Designing a minibinder against a streptococcal RelE/ParE family toxin

The target, a type II toxin-antitoxin system RelE/ParE family toxin from Streptococcus (possibly one domain of it): MDRYKVELAPEVFEQIQSIKNYITVVLQSLVNADRTVERIFDDLERLELFPERGFDADEKVGVQLSKHVKSRGISISKGSYLAFYTIKEDEKLVYVTHLVSSKSDYASLFKL

The starting design, a minibinder of 71 residues: MLFKLKNGELFDEGDNSRIYVFQKSENTYKLVFIRKNPDDPDGYKIRIFSFTADSPEEVIKRVTFFFYLLR

Structure prediction before any mutation:
Amino acid sequence: MDRYKVELAPEVFEQIQSIKNYITVVLQSLVNADRTVERIFDDLERLELFPERGFDADEKVGVQLSKHVKSRGISISKGSYLAFYTIKEDEKLVYVTHLVSSKSDYASLFKL
Amino acid sequence: MLFKLKNGELFDEGDNSRIYVFQKSENTYKLVFIRKNPDDPDGYKIRIFSFTADSPEEVIKRVTFFFYLLR
């Protein structure tokens, strides 16, 4: 079975670091920070096999997240986050464009 | 760890790469390597490997080998 390549937008890479720092410093739990980062990557690894099984992210957010292409999403770290991504099938590439807290009003960040 | 951080994170400041190592069981590990995509300055490639190791010394050797090979 051919695996998809997974790439992260810079904002997603930065958001993973921000999540880790928040749990470490503000919540003062290095153990939970490590576990959360581990879960994030475990869940992102799933995109290597069946990325088309993700939910319709544009519908969930209420706007088209990426110019010219449909966005999909998956739940991350036991539902604490959502990752939005696009698929370039001809390159076997999944590009993760966003990582947001599922409890935040993330839809308002994309509405003009 | 080559560039040891608290919580098992490694990085190379020169190319802004990261290695995470997670113990999955007594002797199994997952390595996540992230580095800037040389063909796309706006993207980061992820490479994920599973491996076995029977001692902390062997873990260090395997992580060091991957870090050297992938740089």

The site on the target combined a strand, which included V6, E7 and L8, with helical surfaces carrying the hydrophobic F13, V37 and F41. Polar residues surrounded these, among them Q17, K20 and the acidic E38, D42 and E45. The starting binder faced the helices with the side chains of its second and third strands, while its fourth strand paired with the target's strand through backbone hydrogen bonds.

All the structures and binding outcomes described here were computed, and none was measured. Each mutant carried one swap in the binder and was compared with the running best, which at first was the starting design.

Mutant 1. The swap of K to Y at position 24 was disfavored by the calculation. The binder's K24 sat in a loop and formed salt bridges with the target's E38 and D42. Tyrosine can donate a hydrogen bond, but it has no positive charge to offer these carboxylates, which probably explained the loss. The mutant could not be placed reliably on the target, so the contacts of the new ring were unknown.

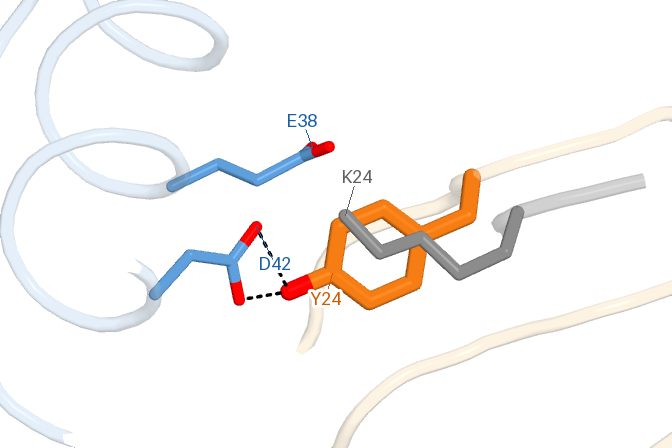
K to Y at binder position 24, near the target's E38 and D42, with the old side chain in gray, the new one in orange and target residues in blue. Dashes in these pictures mark polar contacts in a single prediction; some don't hold up in repeat predictions, and the text doesn't count them.

Mutant 2. With K changed to E at position 24, predicted binding was reduced. This swap put a negative charge where lysine had paired with the target's acidic E38 and D42, and again no trustworthy model of the complex emerged. Repulsion may have contributed, but the neutral tyrosine had also fared worse, so the simplest inference was that the position needed its positive charge. K24 stayed.

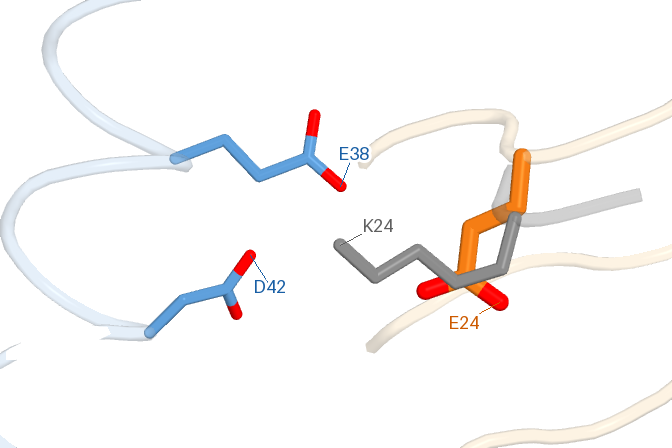
K to E at binder position 24, shown with the target's E38 and D42.

Mutant 3. Swapping E to N at position 9 improved predicted binding. In this binder loop, E9 had formed a salt bridge with the target's K20, whereas the shorter, neutral asparagine only grazed the target's D34. The gains appeared elsewhere: the binder's R18 acquired a hydrogen bond to the backbone of the target's F13, a salt bridge with E14 and packing against Q17. Giving up one ion pair may have let the binder settle into a better position. N9 was carried forward in the new running best.

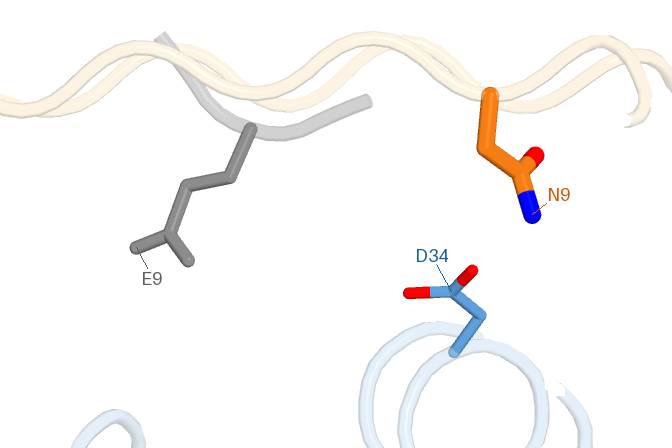
E to N at binder position 9, with the old binder overlaid on the new pose and the target's D34 drawn.

Mutant 4. The swap of R to K at position 18 was expected to hurt binding greatly. From the second strand, the binder's R18 had lain against the target's F13 and Q17 while bonding to the F13 backbone and pairing with E14. Lysine preserved the charge, yet left the binding arrangement uncertain. Arginine reaches farther and ends in a flat guanidinium group that can both stack and donate hydrogen bonds in several directions, and these features probably mattered here.

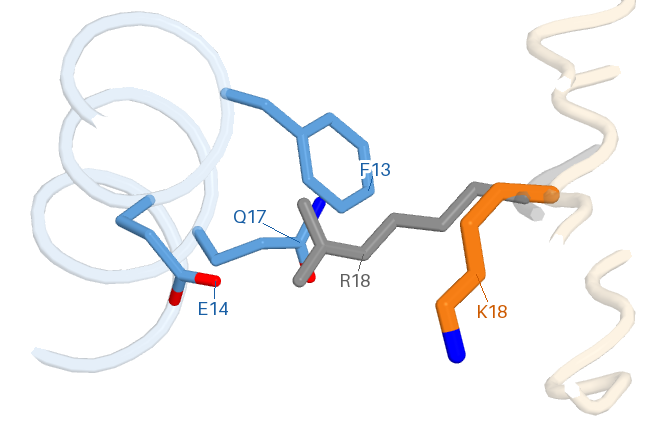
R to K at binder position 18, beside the target's F13, E14 and Q17.

Mutant 5. The calculation strongly disfavored Y to F at position 20. The binder's Y20, also on the second strand, had rested on the target's V37 and F41 and made a hydrogen bond to Q17. Phenylalanine keeps the ring and lacks only the hydroxyl, which suggested that the bond to Q17 was an important anchor. The mutant had no dependable pose in which to check this explanation.

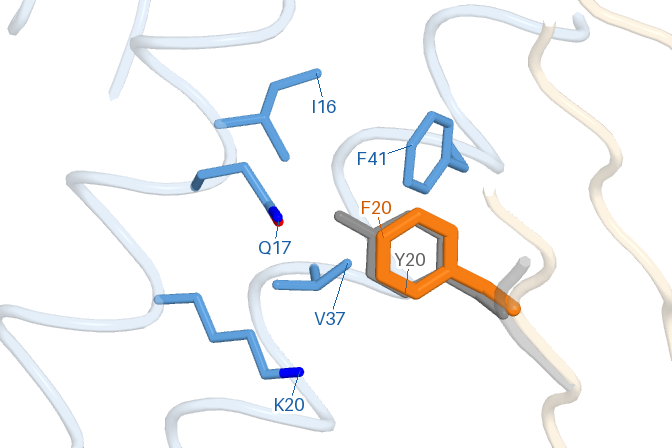
Y to F at binder position 20, among the target's I16, Q17, K20, V37 and F41.

Mutant 6. Predicted binding was sharply reduced by R to Q at position 18. Glutamine can form hydrogen bonds, but it is shorter than arginine and has no charge to pair with the target's E14, and the complex could not be modelled with confidence. Together with the lysine mutant, this implied that neither charge nor hydrogen bonding alone could replace arginine's combination of reach, shape and charge beside the target's F13 and Q17.

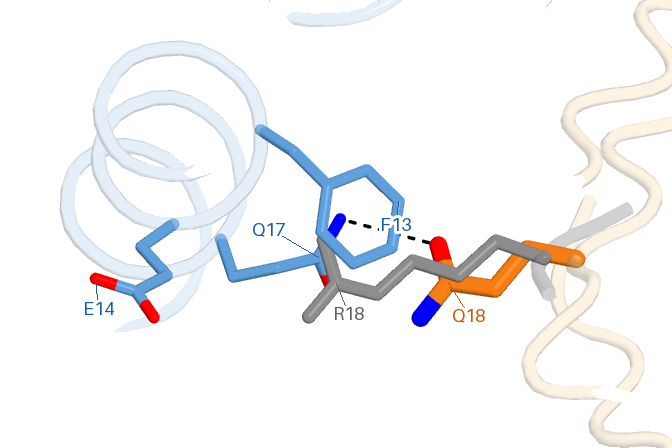
R to Q at binder position 18, with the target's F13, E14 and Q17 drawn.

Mutant 7. The swap of G to A at position 43 was favored by the calculation. In the loop leading into the binder's fourth strand, G43 had made only glancing contact with the target's E7, L8 and Y95. The added methyl group let A43 pack against E7. Alanine also restricts the backbone more than glycine does, which may have steadied the loop next to the paired strands. This mutant, carrying N9 and A43, became the running best.

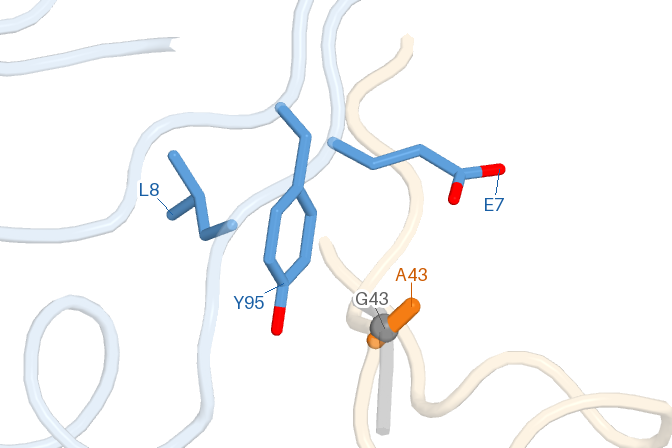
G to A at binder position 43, near the target's E7, L8 and Y95.

Mutant 8. Changing I to A at position 34 brought a large reduction in predicted binding. On the third strand, the binder's I34 had packed against both F13 and F41 of the target, but alanine reached only F13. The binder's R18 also lost its hydrogen bond to the F13 backbone and its packing on Q17, and K24 lost its salt bridge with the target's D42. New contacts from the binder's Y20 to F13 and A43 to Y95 did not compensate. Isoleucine's bulk seemed necessary to fill the space by the two target rings and support the surrounding contacts.

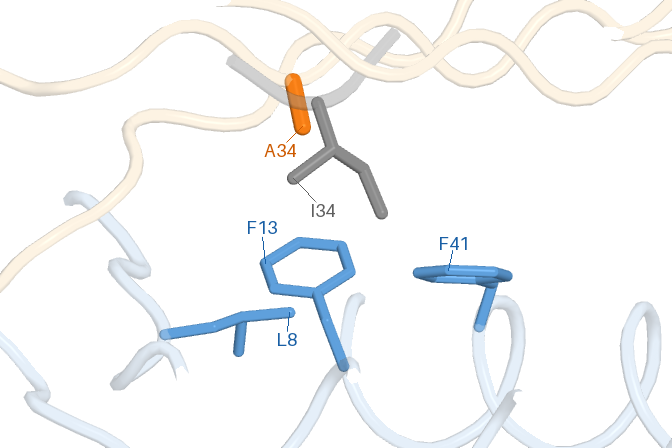
I to A at binder position 34, facing the target's L8, F13 and F41.

Mutant 9. With E swapped to L at position 13, predicted binding was essentially unchanged. Neither side chain made lasting contact with the target from this spot on the binder's first strand. Elsewhere, the binder's D40 no longer sat close to the like charge of the target's E7, and the binder's I46 lost its backbone hydrogen bond with V6. These shifts may have offset each other, or both may have been minor. The swap was not kept.

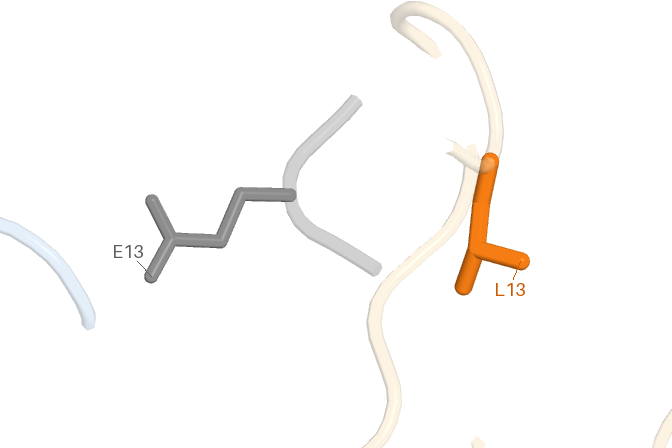
E to L at binder position 13, with the old binder overlaid on the new pose and no target residue near enough to draw.

Mutant 10. The swap of S to G at position 17 was expected neither to help nor to hurt. The binder's S17, on the second strand, only brushed the target's F13, and glycine did the same. The serine side chain apparently added little to the interface, although it was next in sequence to the sensitive R18. The running best retained S17.

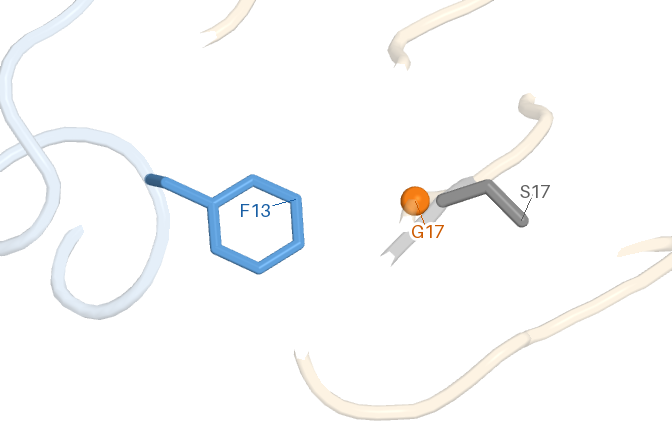
S to G at binder position 17, next to the target's F13.

Mutant 11. Y to F at position 44 left predicted binding about the same. On the fourth strand, the binder's Y44 made a backbone hydrogen bond with the target's L8 and packed against P10 and F13, and phenylalanine preserved all of this. The hydroxyl thus appeared dispensable here, in contrast to that of the binder's Y20, which had a hydrogen-bonding partner. With nothing gained, Y44 stayed.

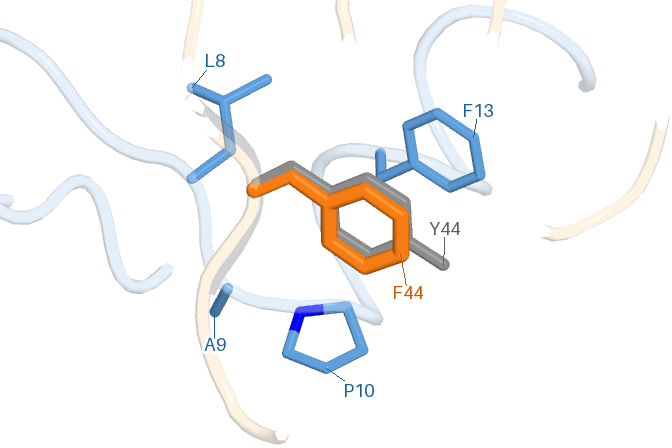
Y to F at binder position 44, alongside the target's L8, A9, P10 and F13.

Mutant 12. Y to I at position 44 was heavily disfavored by the calculation. The tyrosine ring had covered the target's P10 and F13, and with isoleucine no reliable placement of the binder was found. Isoleucine is hydrophobic and suits strands, but it is shorter and branches close to the backbone. Since phenylalanine had been tolerated, the likely deficit was the broad aromatic face, which packs well against proline and other rings.

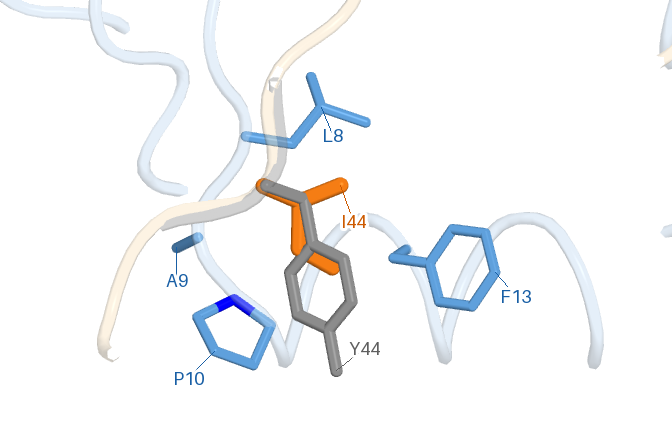
Y to I at binder position 44, shown with the target's L8, A9, P10 and F13.

Mutant 13. Predicted binding was effectively unchanged by D to F at position 42. This binder loop residue formed a hydrogen bond to the target's Y95 through its backbone, and the bond survived the swap. A contact made by the main chain can tolerate very different side chains, which probably explained why a small acid and a large ring fared alike. The swap was not carried forward.

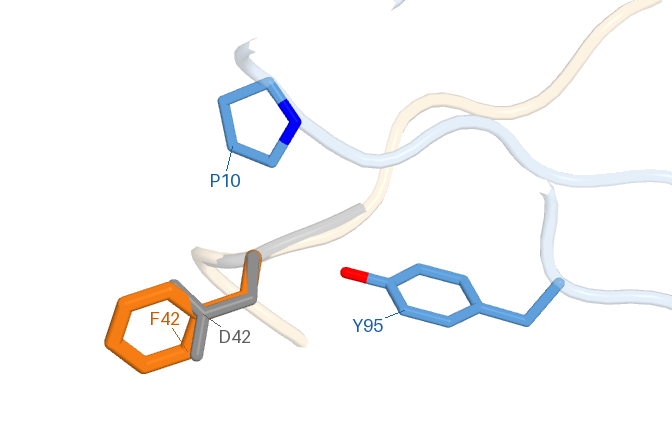
D to F at binder position 42, near the target's P10 and Y95.

Mutant 14. The swap of G to L at position 8 made no clear difference to predicted binding. Neither residue held a steady contact with the target from this loop, so the added hydrophobic surface found no partner. The binder's K4 came near the like charge of the target's K20, and the backbone bond between the binder's I46 and the target's V6 disappeared, with little apparent cost. G8 remained in the running best.

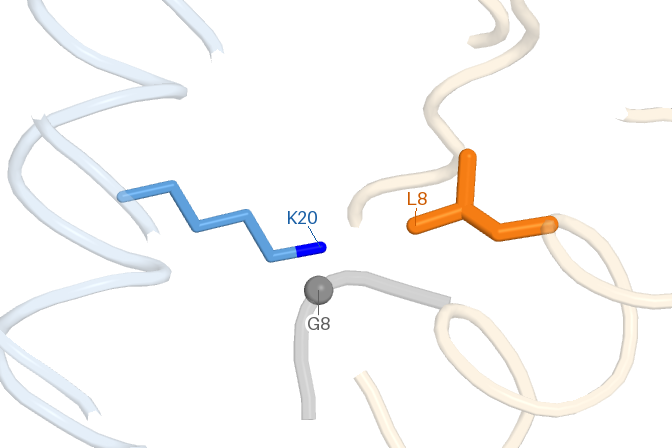
G to L at binder position 8, with the old binder overlaid on the new pose and the target's K20 drawn.

Mutant 15. Swapping I to F at position 46 was expected to help binding. On the fourth strand, the binder's I46 had packed on the target's L8 and made a backbone hydrogen bond with V6. F46 lacked that bond, but its ring lay against the target's V6, L8, F41, L44 and E45, spanning strand and helix. Other binder residues adjusted: Y20 gained packing on the target's K20, F22 exchanged F41 for D34, and K30 gained packing on E38. Salt bridges from the binder's K24 to D42 and K30 to E45 were lost. Fuller occupation of a largely hydrophobic pocket probably outweighed these losses, and F46 joined N9 and A43 in the running best.

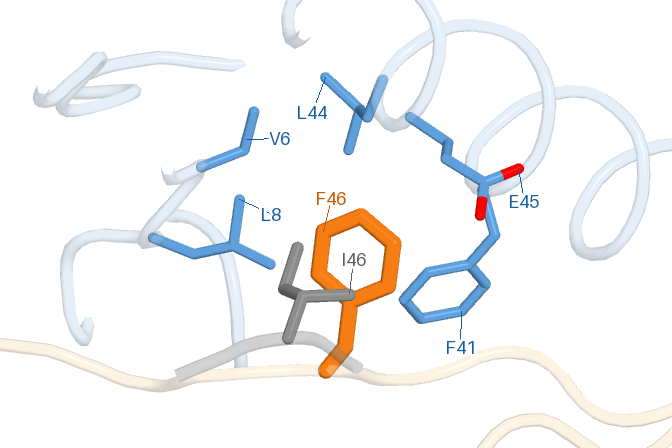
I to F at binder position 46, among the target's V6, L8, F41, L44 and E45.

Mutant 16. With Y changed to L at position 44, predicted binding was reduced. Leucine kept the backbone bond with the target's L8 and still packed on P10 and F13. However, the binder's R18 lost its hydrogen bond to the F13 backbone and its contact with Q17, while the binder's Y20 gained contact with F13. The aliphatic side chain may have altered the packing around F13. Both isoleucine and leucine had fared worse than tyrosine, whereas phenylalanine had matched it, which pointed to a preference for a ring.

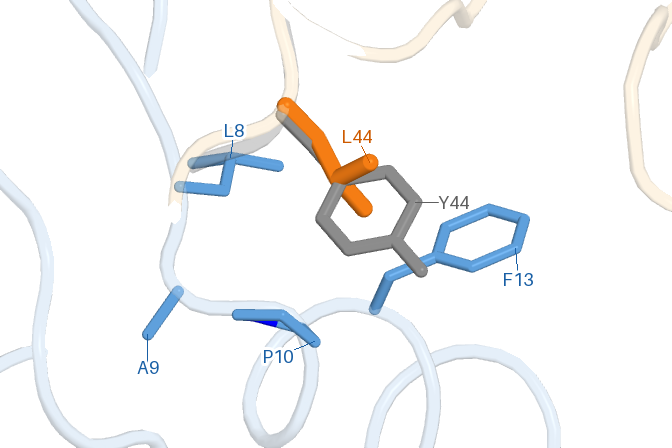
Y to L at binder position 44, beside the target's L8, A9, P10 and F13.

Mutant 17. The calculation was indifferent to T to E at position 64. This position lay in the binder's helix, where neither threonine nor glutamate kept any contact with the target. The added charge presumably sat too far from the interface to matter, and the swap was not retained.

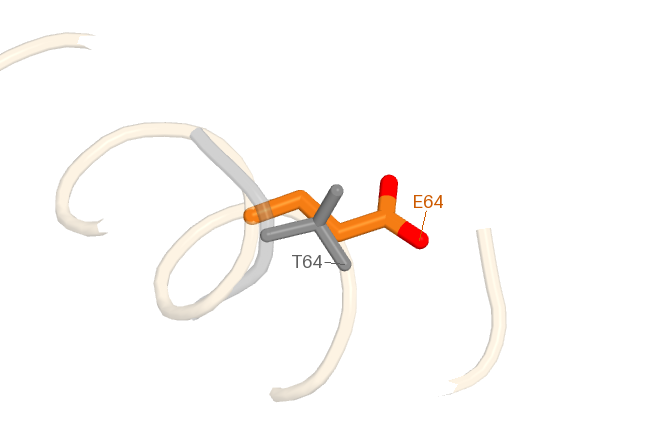
T to E at binder position 64, with no target residue within drawing range.

The best design overall was mutant 15, which combined E to N at position 9, G to A at position 43 and I to F at position 46. Its predicted binding was greatly improved over the start, and its interface was modelled with confidence.

The final sequence: MLFKLKNGNLFDEGDNSRIYVFQKSENTYKLVFIRKNPDDPDAYKFRIFSFTADSPEEVIKRVTFFFYLLR

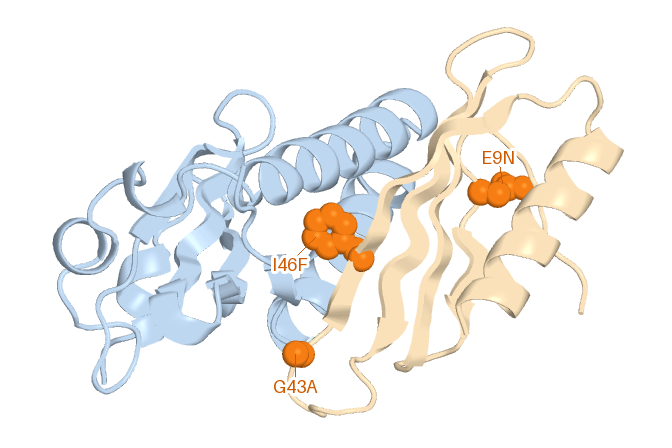
The whole final complex, with the target in pale blue, the binder in pale orange and the side chains that differ from the start as orange spheres.

For this target, the predictions favored a binder that covered the hydrophobic surface around the target's L8, F13 and F41 with large side chains. That meant phenylalanine at binder position 46, the bulk of isoleucine at 34, and an aromatic ring, either tyrosine or phenylalanine, at 44, where the backbone also paired with the target's L8. Around this core, they favored arginine at 18 against the target's F13 and Q17, tyrosine at 20 with its hydroxyl available to Q17, and a positively charged lysine at 24 facing the acidic patch at E38. In the loops, alanine was preferred to glycine at 43 and asparagine to glutamate at 9.

The changes to avoid, according to the calculations, were shrinking the side chain at 34, replacing the ring at 44 with an aliphatic group, removing or reversing the charge at 24, and even the conservative swaps of lysine for R18 or phenylalanine for Y20. Binder positions 8, 13, 17, 42 and 64, whose side chains had little or no part in the interface, tolerated the swaps tried but offered no predicted gain.